# Fitting an antibody Fv to a DUF1364 protein

A surface that mixes exposed backbone, nonpolar side chains and charges poses a chemical problem: a binder must cover the greasy parts without stranding polar groups stripped of their water. The site on this DUF1364 domain-containing protein from *Ralstonia mannitolilytica* was such a surface, built largely from loops and helices.

Target sequence: MTYRDRKLLSVIHELPCMNCGIHGMTQAAHRNEGKGMGIKTSDALVAALCVDCHRELDSGKNWLREERRDFWNRMYVKTMQQLIERGLIEVAK

Starting antibody Fv: VH: EVQLVESGGGLVQPGRSLKLSCLASGSTSDIYTMKWIRQAPGKGLEWVASIDEDGDVKYYADTVKGRFTISRDNARNTLYLQMTSLRSEDTALYYCAADLLGDGGTPLDFWGPGTVVTVSS VL: EIVLTQSPTTMAASPGEKVTLNCLASSSVNLITWYQQKSGASPKLWIYGTSKLASGVPNRFSGSGSGTSYSLAISSMEAEDVATYYCLHHGFSGGLTFGAGTKLELK

Structure prediction before any mutation:
């Protein structure tokens, strides 16, 4: 059972791109590594990237597998920091 | 609403150093990215440097890499640009800019009036 | 790295004329930002996300484009639209690229 949360995905839109800093046009970029074909990863595993940076991550030709994973992980860490520090998500209770 | 005021510009000789400051006031906790953009007299806008909200990630234009250092002091609401090895090509009006996100992620930005740097013998 | 080429360098238009300013990217992109700068003033965010108007921008302005070709249009020129307009792209490596600008004047 894969976690799905449309409210979480919608607040990602409110963040700037964690890579290039452009504001107002961010997407939720799911982690794709380690899943079988046709299986979507958890909505908890999303990074805030603009469409141009997201396209480069997904379709860039010069990425080693490890480089793609490490880049996404860095963007994810920044995304989680910003979600919490901006009060877009909070610890329950 | 954010107000930005730059300072520290002036006339300096080539090879010398200068430190610019930009004081932010108002809703400063909402500022995300801060930037320096410059404009030579009668010329277009040129990006100089950017810094993320925590001051951890810094980016520089190739024309200033190794000579300029961007930094921020969030406790003082101040952005800095330390400029060294100044050249005549660095002569410009230097703008401080701050990026914010409004309701629903709608972009807002604020610019200061700029501070003039003149590099001349 | 993306290079933005704006054309024309200077344009003059009479009140009421349609105006189109062009921004050509050196390779395909999806997002172009436009800034307006009036003489003696700081730049203002004008269009973001290629086609969305910033707060306070009159509806006579529009942005469009895809791939390498982008434009800012004014459906009916007004005297207050006299300014220099810059296109901008946010690079993957964290840098920002401005075009050289188009100066729009009143004929």
């Amino acid at each position: 059972m894969t976690y799905r949360d449309r409210k979480l995905l919608s607040v990602i839109h409110e963040l700037p791109c964690m890579n290039c800093g452009i504001h107002g046009m961010t997407q939720a970029a799911h982690r794709n590594e380690g899943k079988g074909m046709g299986i979507k990863t958890s909505d908890a595993l999303v990074a805030a990237l603009c469409v141009d940076c997201h396209r480069e991550l997904d379709s860039g030709k010069n990425w080693l597998r490890e480089e793609r994973r490490d880049f996404w992980n860095r963007m994810y860490v920044k995304t989680m920091q910003q979600l919490i520090e901006r009060g877009l998500i909070e610890v329950a209770k | 609403e954010v107000q930005l005021v730059e300072s520290g510009g002036g006339l300096v000789q080539p090879g010398r150093s200068l430190k610019l400051s930009c004081l932010a006031s108002g809703s400063t906790s909402d500022i995300y990215t801060m930037k320096w953009i410059r404009q030579a007299p009668g010329k277009g806008l040129e990006w100089v440097a950017s810094i993320d909200e925590d001051g951890d990630v810094k980016y520089y234009a190739d024309t200033v890499k190794g000579r300029f250092t961007i930094s921020r002091d969030n406790a003082r609401n101040t952005l800095y640009l330390q400029m060294t090895s100044l050249r005549s090509e660095d002569t410009a009006l230097y703008y401080c800019a701050a990026d914010l996100l409004g309701d629903g992620g709608t972009p807002l930005d604020f610019w200061g009036p700029g501070t003039v740097v003149t590099v001349s013998s | 790295e993306i290079v933005l080429t704006q054309s024309p360098t200077t344009m003059a238009a009479s009140p009421g004329e349609k105006v189109t300013l062009n921004c050509l990217a050196s390779s395909s992109v999806n997002l172009i930002t436009w800034y307006q700068q009036k003489s003696g003033a700081s730049p203002k965010l004008w269009i973001y996300g290629t086609s969305k108007l910033a707060s306070g921008v009159p509806n006579r302005f529009s942005g469009s484009g895809s791939g390498t070709s982008y434009s800012l249009a004014i459906s009916s020129m007004e005297a207050e639209d006299v300014a220099t307009y810059y296109c901008l792209h946010h690079g993957f490596s964290g840098g920002l690229t401005f075009g050289a600008g188009t100066k729009l004047e009143l004929k």

Every structure and outcome here came from computation, not from an assay. H: and L: mark the binder's heavy and light chains, each numbered sequentially, and unprefixed residues belong to the target. Each round mutated the best design so far, the incumbent, and was compared with it.

## Round 1: H:Glu53 to Asp, H:Val57 to Thr, L:Leu31 to Ile

These substitutions enhanced predicted affinity and were carried forward. In CDR-H2, the shorter acid at H:53 traded a hydrogen bond to Gln82 for a salt bridge with Lys78, and the new hydroxyl of H:Thr57 bonded to Arg74. In CDR-L1, L:Ile31 kept leucine's contacts with Ile22, Met25, Cys50 and Val51, and its backbone bond to Asp52. The whole pose shifted, so no single mutation could be credited.

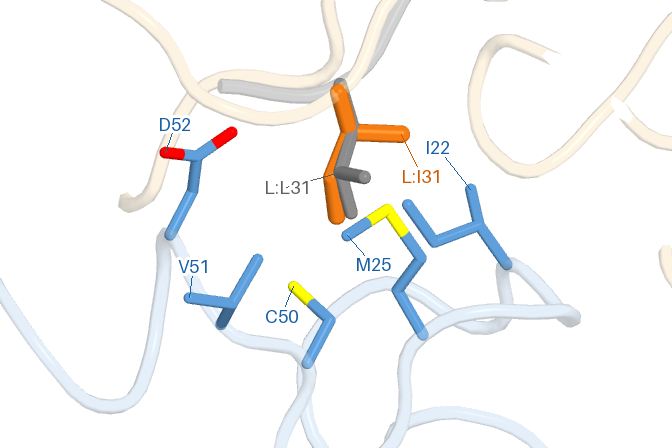
L:Leu31 to Ile, with the old side chain gray, the new one orange, and target Ile22, Met25, Cys50, Val51 and Asp52 blue. Here and below, any dashes link polar atoms that lie close in one sampled model; the description keeps to bonds found in a majority of the models.

## Round 2: H:Thr33 to Trp, L:Val29 to Ile, L:Asn30 to Gly

The mutations left the Fv a stronger binder in the model, and it became the incumbent. In CDR-H1, H:Trp33 lay against Gly21, which threonine had only grazed; a flat ring suits the exposed backbone of a glycine. L:Ile29 remained peripheral. L:Gly30 gave up asparagine's packing and side-chain hydrogen bonds to Asp52 and Arg55 but kept the backbone bond to Asp52, suggesting that the side chain was dispensable. Meanwhile, H:Asp53 switched from Lys78 to Gln82, and H:Thr57 released Arg74.

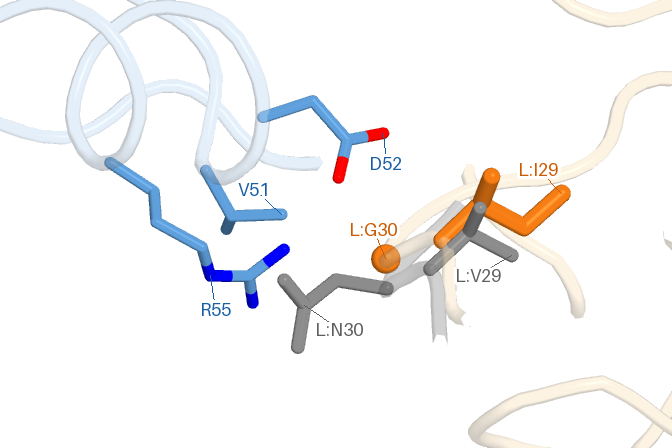
L:Asn30 to Gly and L:Val29 to Ile beside Val51, Asp52 and Arg55.

## Round 3: H:Gly104 to Thr, L:Gly30 to Tyr

Carrying these mutations, the Fv was impaired in predicted binding. L:Tyr30 added packing against Val51, Asp52 and Arg55, but in CDR-H3, H:Thr104 lost glycine's faint contact with Glu14, and H:Leu101 moved from Leu15 and Pro16 to His23. Either loop may have needed glycine's conformational freedom.

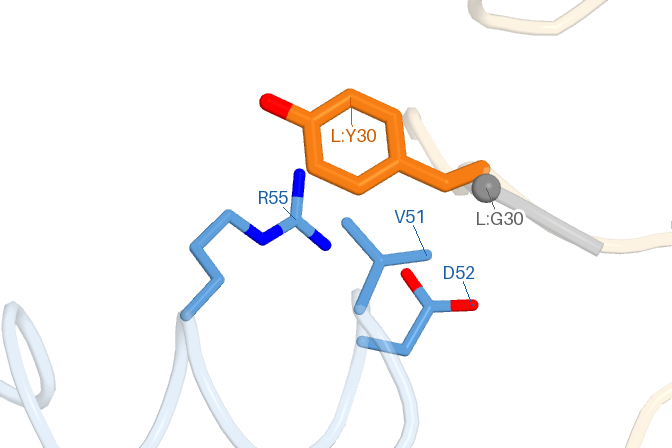
L:Gly30 to Tyr beside Val51, Asp52 and Arg55.

## Round 4: H:Tyr32 to His, L:Ile31 to Trp, L:Thr50 to Asp

This variant lost much of its predicted affinity, and no reliable complex emerged. H:Tyr32 had rested on Pro16, Met18 and Gln82. Tryptophan may have overfilled the nonpolar patch occupied by L:Ile31, while L:Asp50 brought a charge to a CDR-L2 position near Met25.

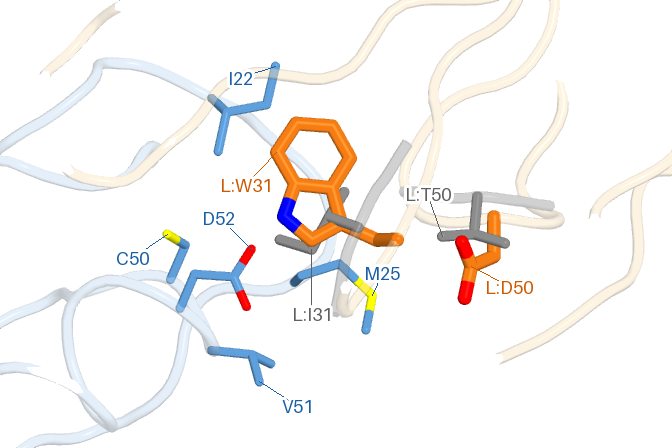
L:Ile31 to Trp and L:Thr50 to Asp with Ile22, Met25, Cys50, Val51 and Asp52.

## Round 5: L:Gly49 to Lys, L:His89 to Lys, L:Phe92 to Tyr

The combination was a large loss for predicted binding and could not be placed dependably on the target. L:Gly49 had bonded backbone to backbone with His23, and L:His89 had brushed Asp52. In CDR-L3, L:Phe92 had nestled among Cys53, Glu56, Trp63 and Phe71. An added hydroxyl might have fitted poorly there, although either lysine could also have been responsible.

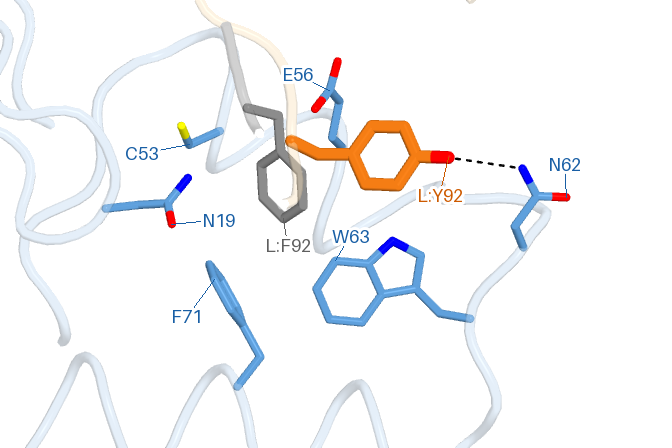
L:Phe92 to Tyr among Asn19, Cys53, Glu56, Asn62, Trp63 and Phe71.

## Round 6: H:Gly104 to Tyr, L:His89 to Tyr

These substitutions reduced predicted affinity. Neither ring found a real partner: L:Tyr89 only skimmed Asp52, as histidine had, and H:Tyr104 made no lasting contact. H:Leu101 again lost Pro16, hinting that a side chain at H:104 disturbed CDR-H3.

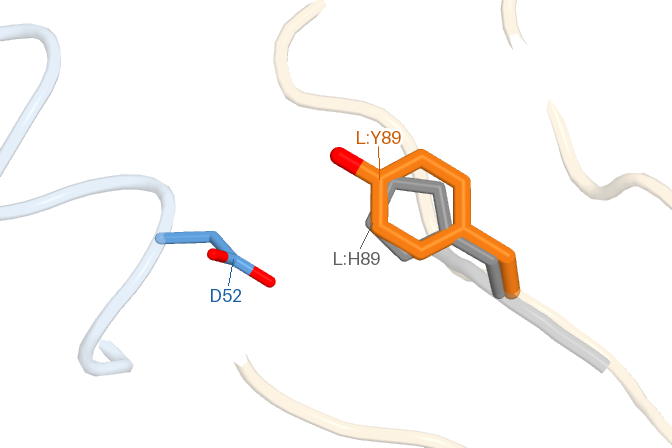
L:His89 to Tyr near Asp52.

## Round 7: H:Pro107 to Ser, L:Ile29 to Leu, L:Gly49 to Ile

The mutations left a much weaker binder in the model. Both sides of the grip on His23 changed: H:Ser107 largely surrendered proline's packing, and L:Ile49 exchanged the backbone bond for contact with Gly24 and Met25. L:Leu29 stayed marginal. Losing proline's rigidity may also have loosened CDR-H3.

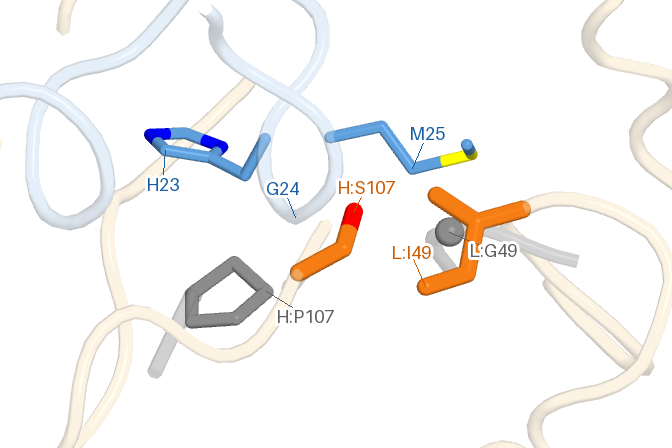
L:Gly49 to Ile and H:Pro107 to Ser around His23, Gly24 and Met25.

## Round 8: H:Asp99 to Arg, H:Gly104 to Tyr, L:Gly91 to Asn

With these changes, the Fv was severely impaired in predicted binding. H:Arg99 pressed against His23, which aspartate had only brushed, while L:Gly49 lost its bond there and H:Leu101 lost Leu15. H:Tyr104 again found no partner, and L:Asn91, like glycine, merely grazed Cys20. The long cation may have crowded the His23 region.

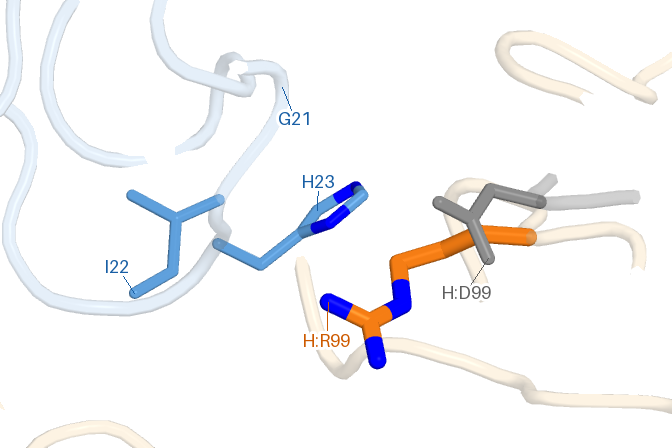
H:Asp99 to Arg beside Gly21, Ile22 and His23.

## Round 9: H:Leu101 to Phe, L:Ile29 to Val, L:Ile31 to Leu

This variant lost predicted affinity sharply. H:Phe101 retained Leu15, Pro16 and Arg86, and L:Val29 remained at the edge of Asp52. L:Leu31 made a backbone bond to Asp52 but lost Met25 and Cys50, suggesting that β-branched isoleucine filled this patch better. Such modest contact changes did not fully explain so large a drop.

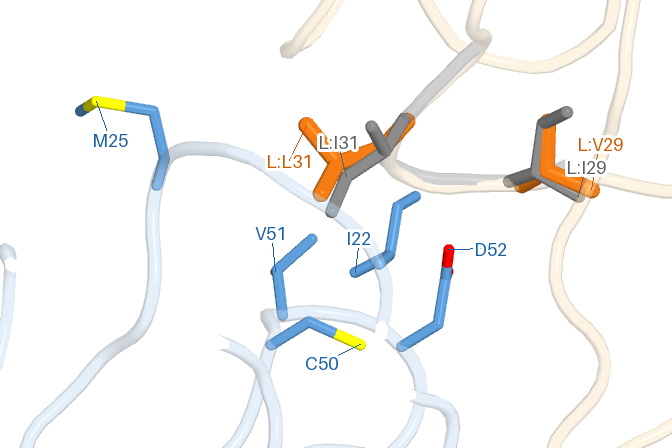
L:Ile31 to Leu and L:Ile29 to Val with Ile22, Met25, Cys50, Val51 and Asp52.

## Round 10: H:Tyr32 to Glu, H:Leu100 to Asn, L:Gly30 to Met

The set was a large loss for predicted binding and yielded no trustworthy structure. H:Glu32 put a charge where a ring had covered Pro16 and Met18, H:Asn100 replaced a nonpolar residue near His23, and L:Met30 added bulk beside Asp52. Their effects could not be separated.

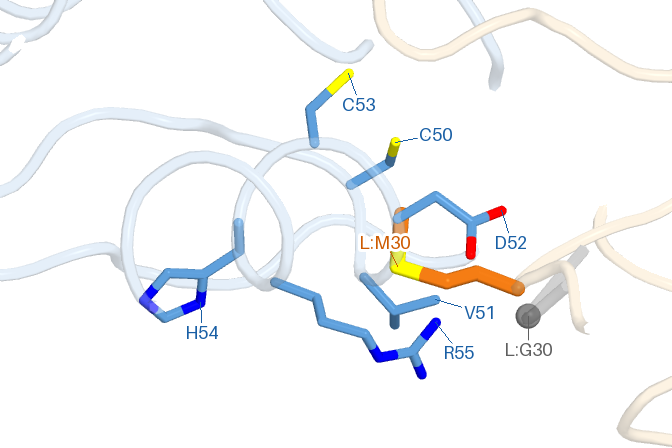
L:Gly30 to Met, laid onto the earlier design's pose, beside Cys50, Val51, Asp52, Cys53, His54 and Arg55.

## Round 11: H:Asp53 to Ser, L:Gly30 to Trp

These substitutions reduced predicted affinity. H:Ser53 removed a likely repulsion with Glu85 but forfeited the hydrogen bond to Gln82. L:Trp30 covered Val51, Asp52 and Arg55, while the bonds from L:Gly49 to His23 and from L:His90 to the Cys20 backbone disappeared. Bulk at L:30 may have nudged the light chain out of register.

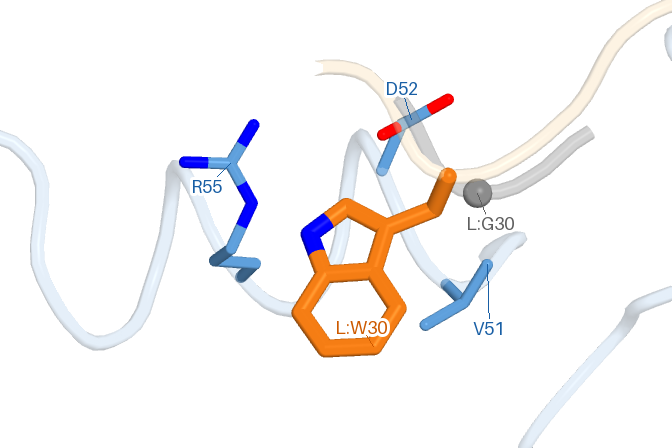
L:Gly30 to Trp beside Val51, Asp52 and Arg55.

## Round 12: H:Ile31 to Lys, L:Gly91 to Ser

The mutations left the Fv a stronger binder in the model, and it became the incumbent. Direct contacts offered no explanation: neither residue at H:31 engaged the target, and L:Ser91 still only grazed Cys20. The effect was probably indirect, as H:Trp33 gained Cys20, H:Leu101 gained His23, and H:Asp53 drew away from Glu85. H:Tyr32 lost Met18, and L:Gly49 lost its His23 bond, which therefore appeared dispensable.

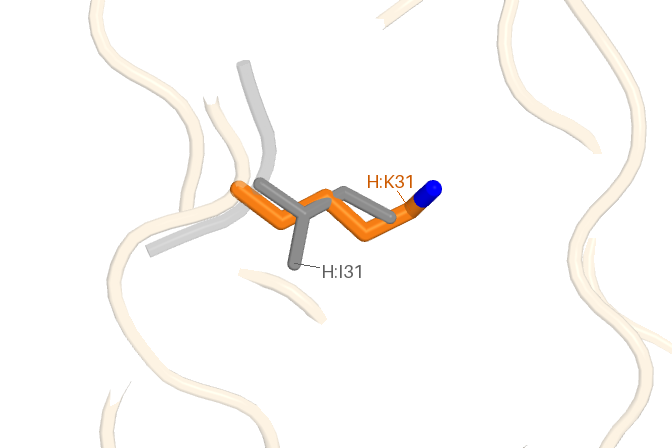
H:Ile31 to Lys, with no target residue close enough to be drawn.

## Round 13: H:Asp53 to Pro, H:Leu101 to Phe, H:Gly105 to Phe

Carrying these mutations, the Fv was essentially unchanged in predicted binding, and the incumbent stayed. H:Phe101 preserved leucine's contacts, and H:Phe105 settled against Glu14 and Leu88, where glycine had offered little. H:Pro53 lost the Gln82 bond, but H:Asp54 bonded to Gln81 and H:Asp56 paired with Lys78. Gains and losses may have cancelled.

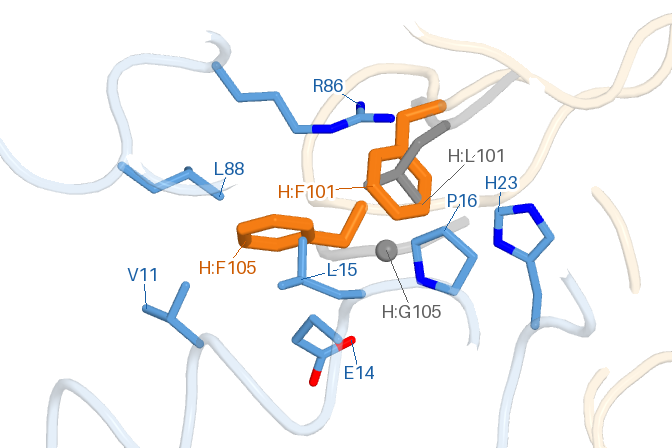
H:Leu101 to Phe and H:Gly105 to Phe with Val11, Glu14, Leu15, Pro16, His23, Arg86 and Leu88.

## Round 14: H:Trp33 to Tyr, H:Pro107 to Gly, L:Ile31 to Leu

This variant lost much of its predicted affinity. H:Tyr33 kept Cys20 and Gly21 and bonded to the Met18 backbone, but left Asn19, as did H:Tyr59. H:Gly107 abandoned His23, and L:Leu31 again missed Cys50. New polar contacts with Lys78 and Arg86 apparently could not offset the poorer fit.

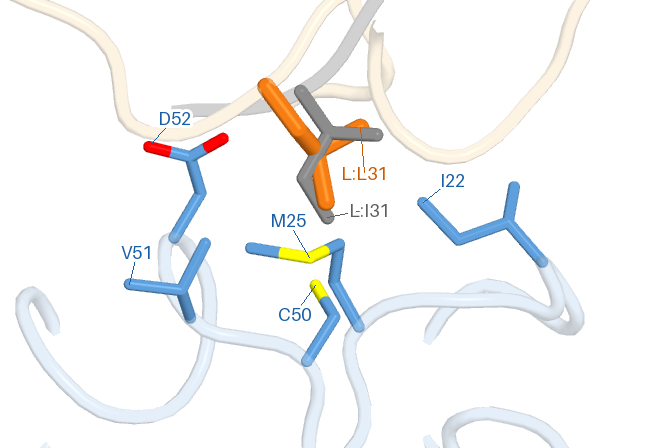
L:Ile31 to Leu with Ile22, Met25, Cys50, Val51 and Asp52.

## Round 15: H:Tyr32 to Gln, H:Gly104 to Arg, H:Gly105 to Asn

The combination was a loss for predicted binding, although H:Asn105 gained a hydrogen bond and packing with Glu14. Position H:32 had no lasting contact before or after, and H:Arg104 formed no salt bridge with Glu14. The contacts did not explain the decline, but the removal of glycines may have strained CDR-H3.

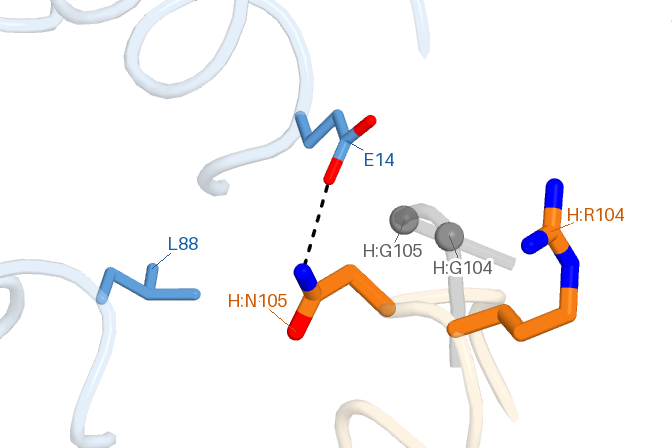
H:Gly105 to Asn and H:Gly104 to Arg near Glu14 and Leu88.

## What the target wants from a binder

The round 12 design was the best overall, with a confidently modelled interface and far better predicted binding than the start. It carried H:Lys31, H:Trp33, H:Asp53, H:Thr57, L:Ile29, L:Gly30, L:Ile31 and L:Ser91.

Final design: VH: EVQLVESGGGLVQPGRSLKLSCLASGSTSDKYWMKWIRQAPGKGLEWVASIDDDGDTKYYADTVKGRFTISRDNARNTLYLQMTSLRSEDTALYYCAADLLGDGGTPLDFWGPGTVVTVSS VL: EIVLTQSPTTMAASPGEKVTLNCLASSSIGIITWYQQKSGASPKLWIYGTSKLASGVPNRFSGSGSGTSYSLAISSMEAEDVATYYCLHHSFSGGLTFGAGTKLELK

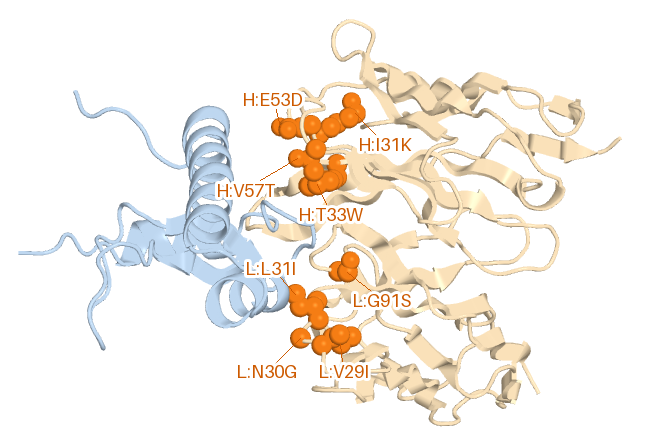
The final complex, with the target pale blue, the binder pale orange, and side chains that differ from the start as orange spheres.

The predictions favored a close fit around the target loop from Leu15 to Met25. That meant a broad ring at H:33 over Asn19 to Gly21, leucine or perhaps phenylalanine at H:101 against Leu15 and Pro16, and proline at H:107 against His23. H:Tyr59 bonded to Asn19, L:His90 covered Cys20 and Ile22, and L:Tyr48 and L:Lys52 met Gly24.

Beside this loop, the predictions favored isoleucine at L:31 on the Ile22, Met25, Cys50 and Val51 patch, and phenylalanine at L:92 against Trp63 and Phe71. Polar anchors completed the interface: H:Asp52 with Lys78, H:Asp53 with Gln82, and the CDR-L1 backbone with Asp52.

Because mutations always came in groups, the warnings remained inferences. The predictions disfavored designs with bulk at L:30 or L:49, a side chain at H:104, or replacements for H:Tyr32, H:Pro107 or L:Ile31. Added contacts often accompanied weaker predicted binding when existing ones were displaced.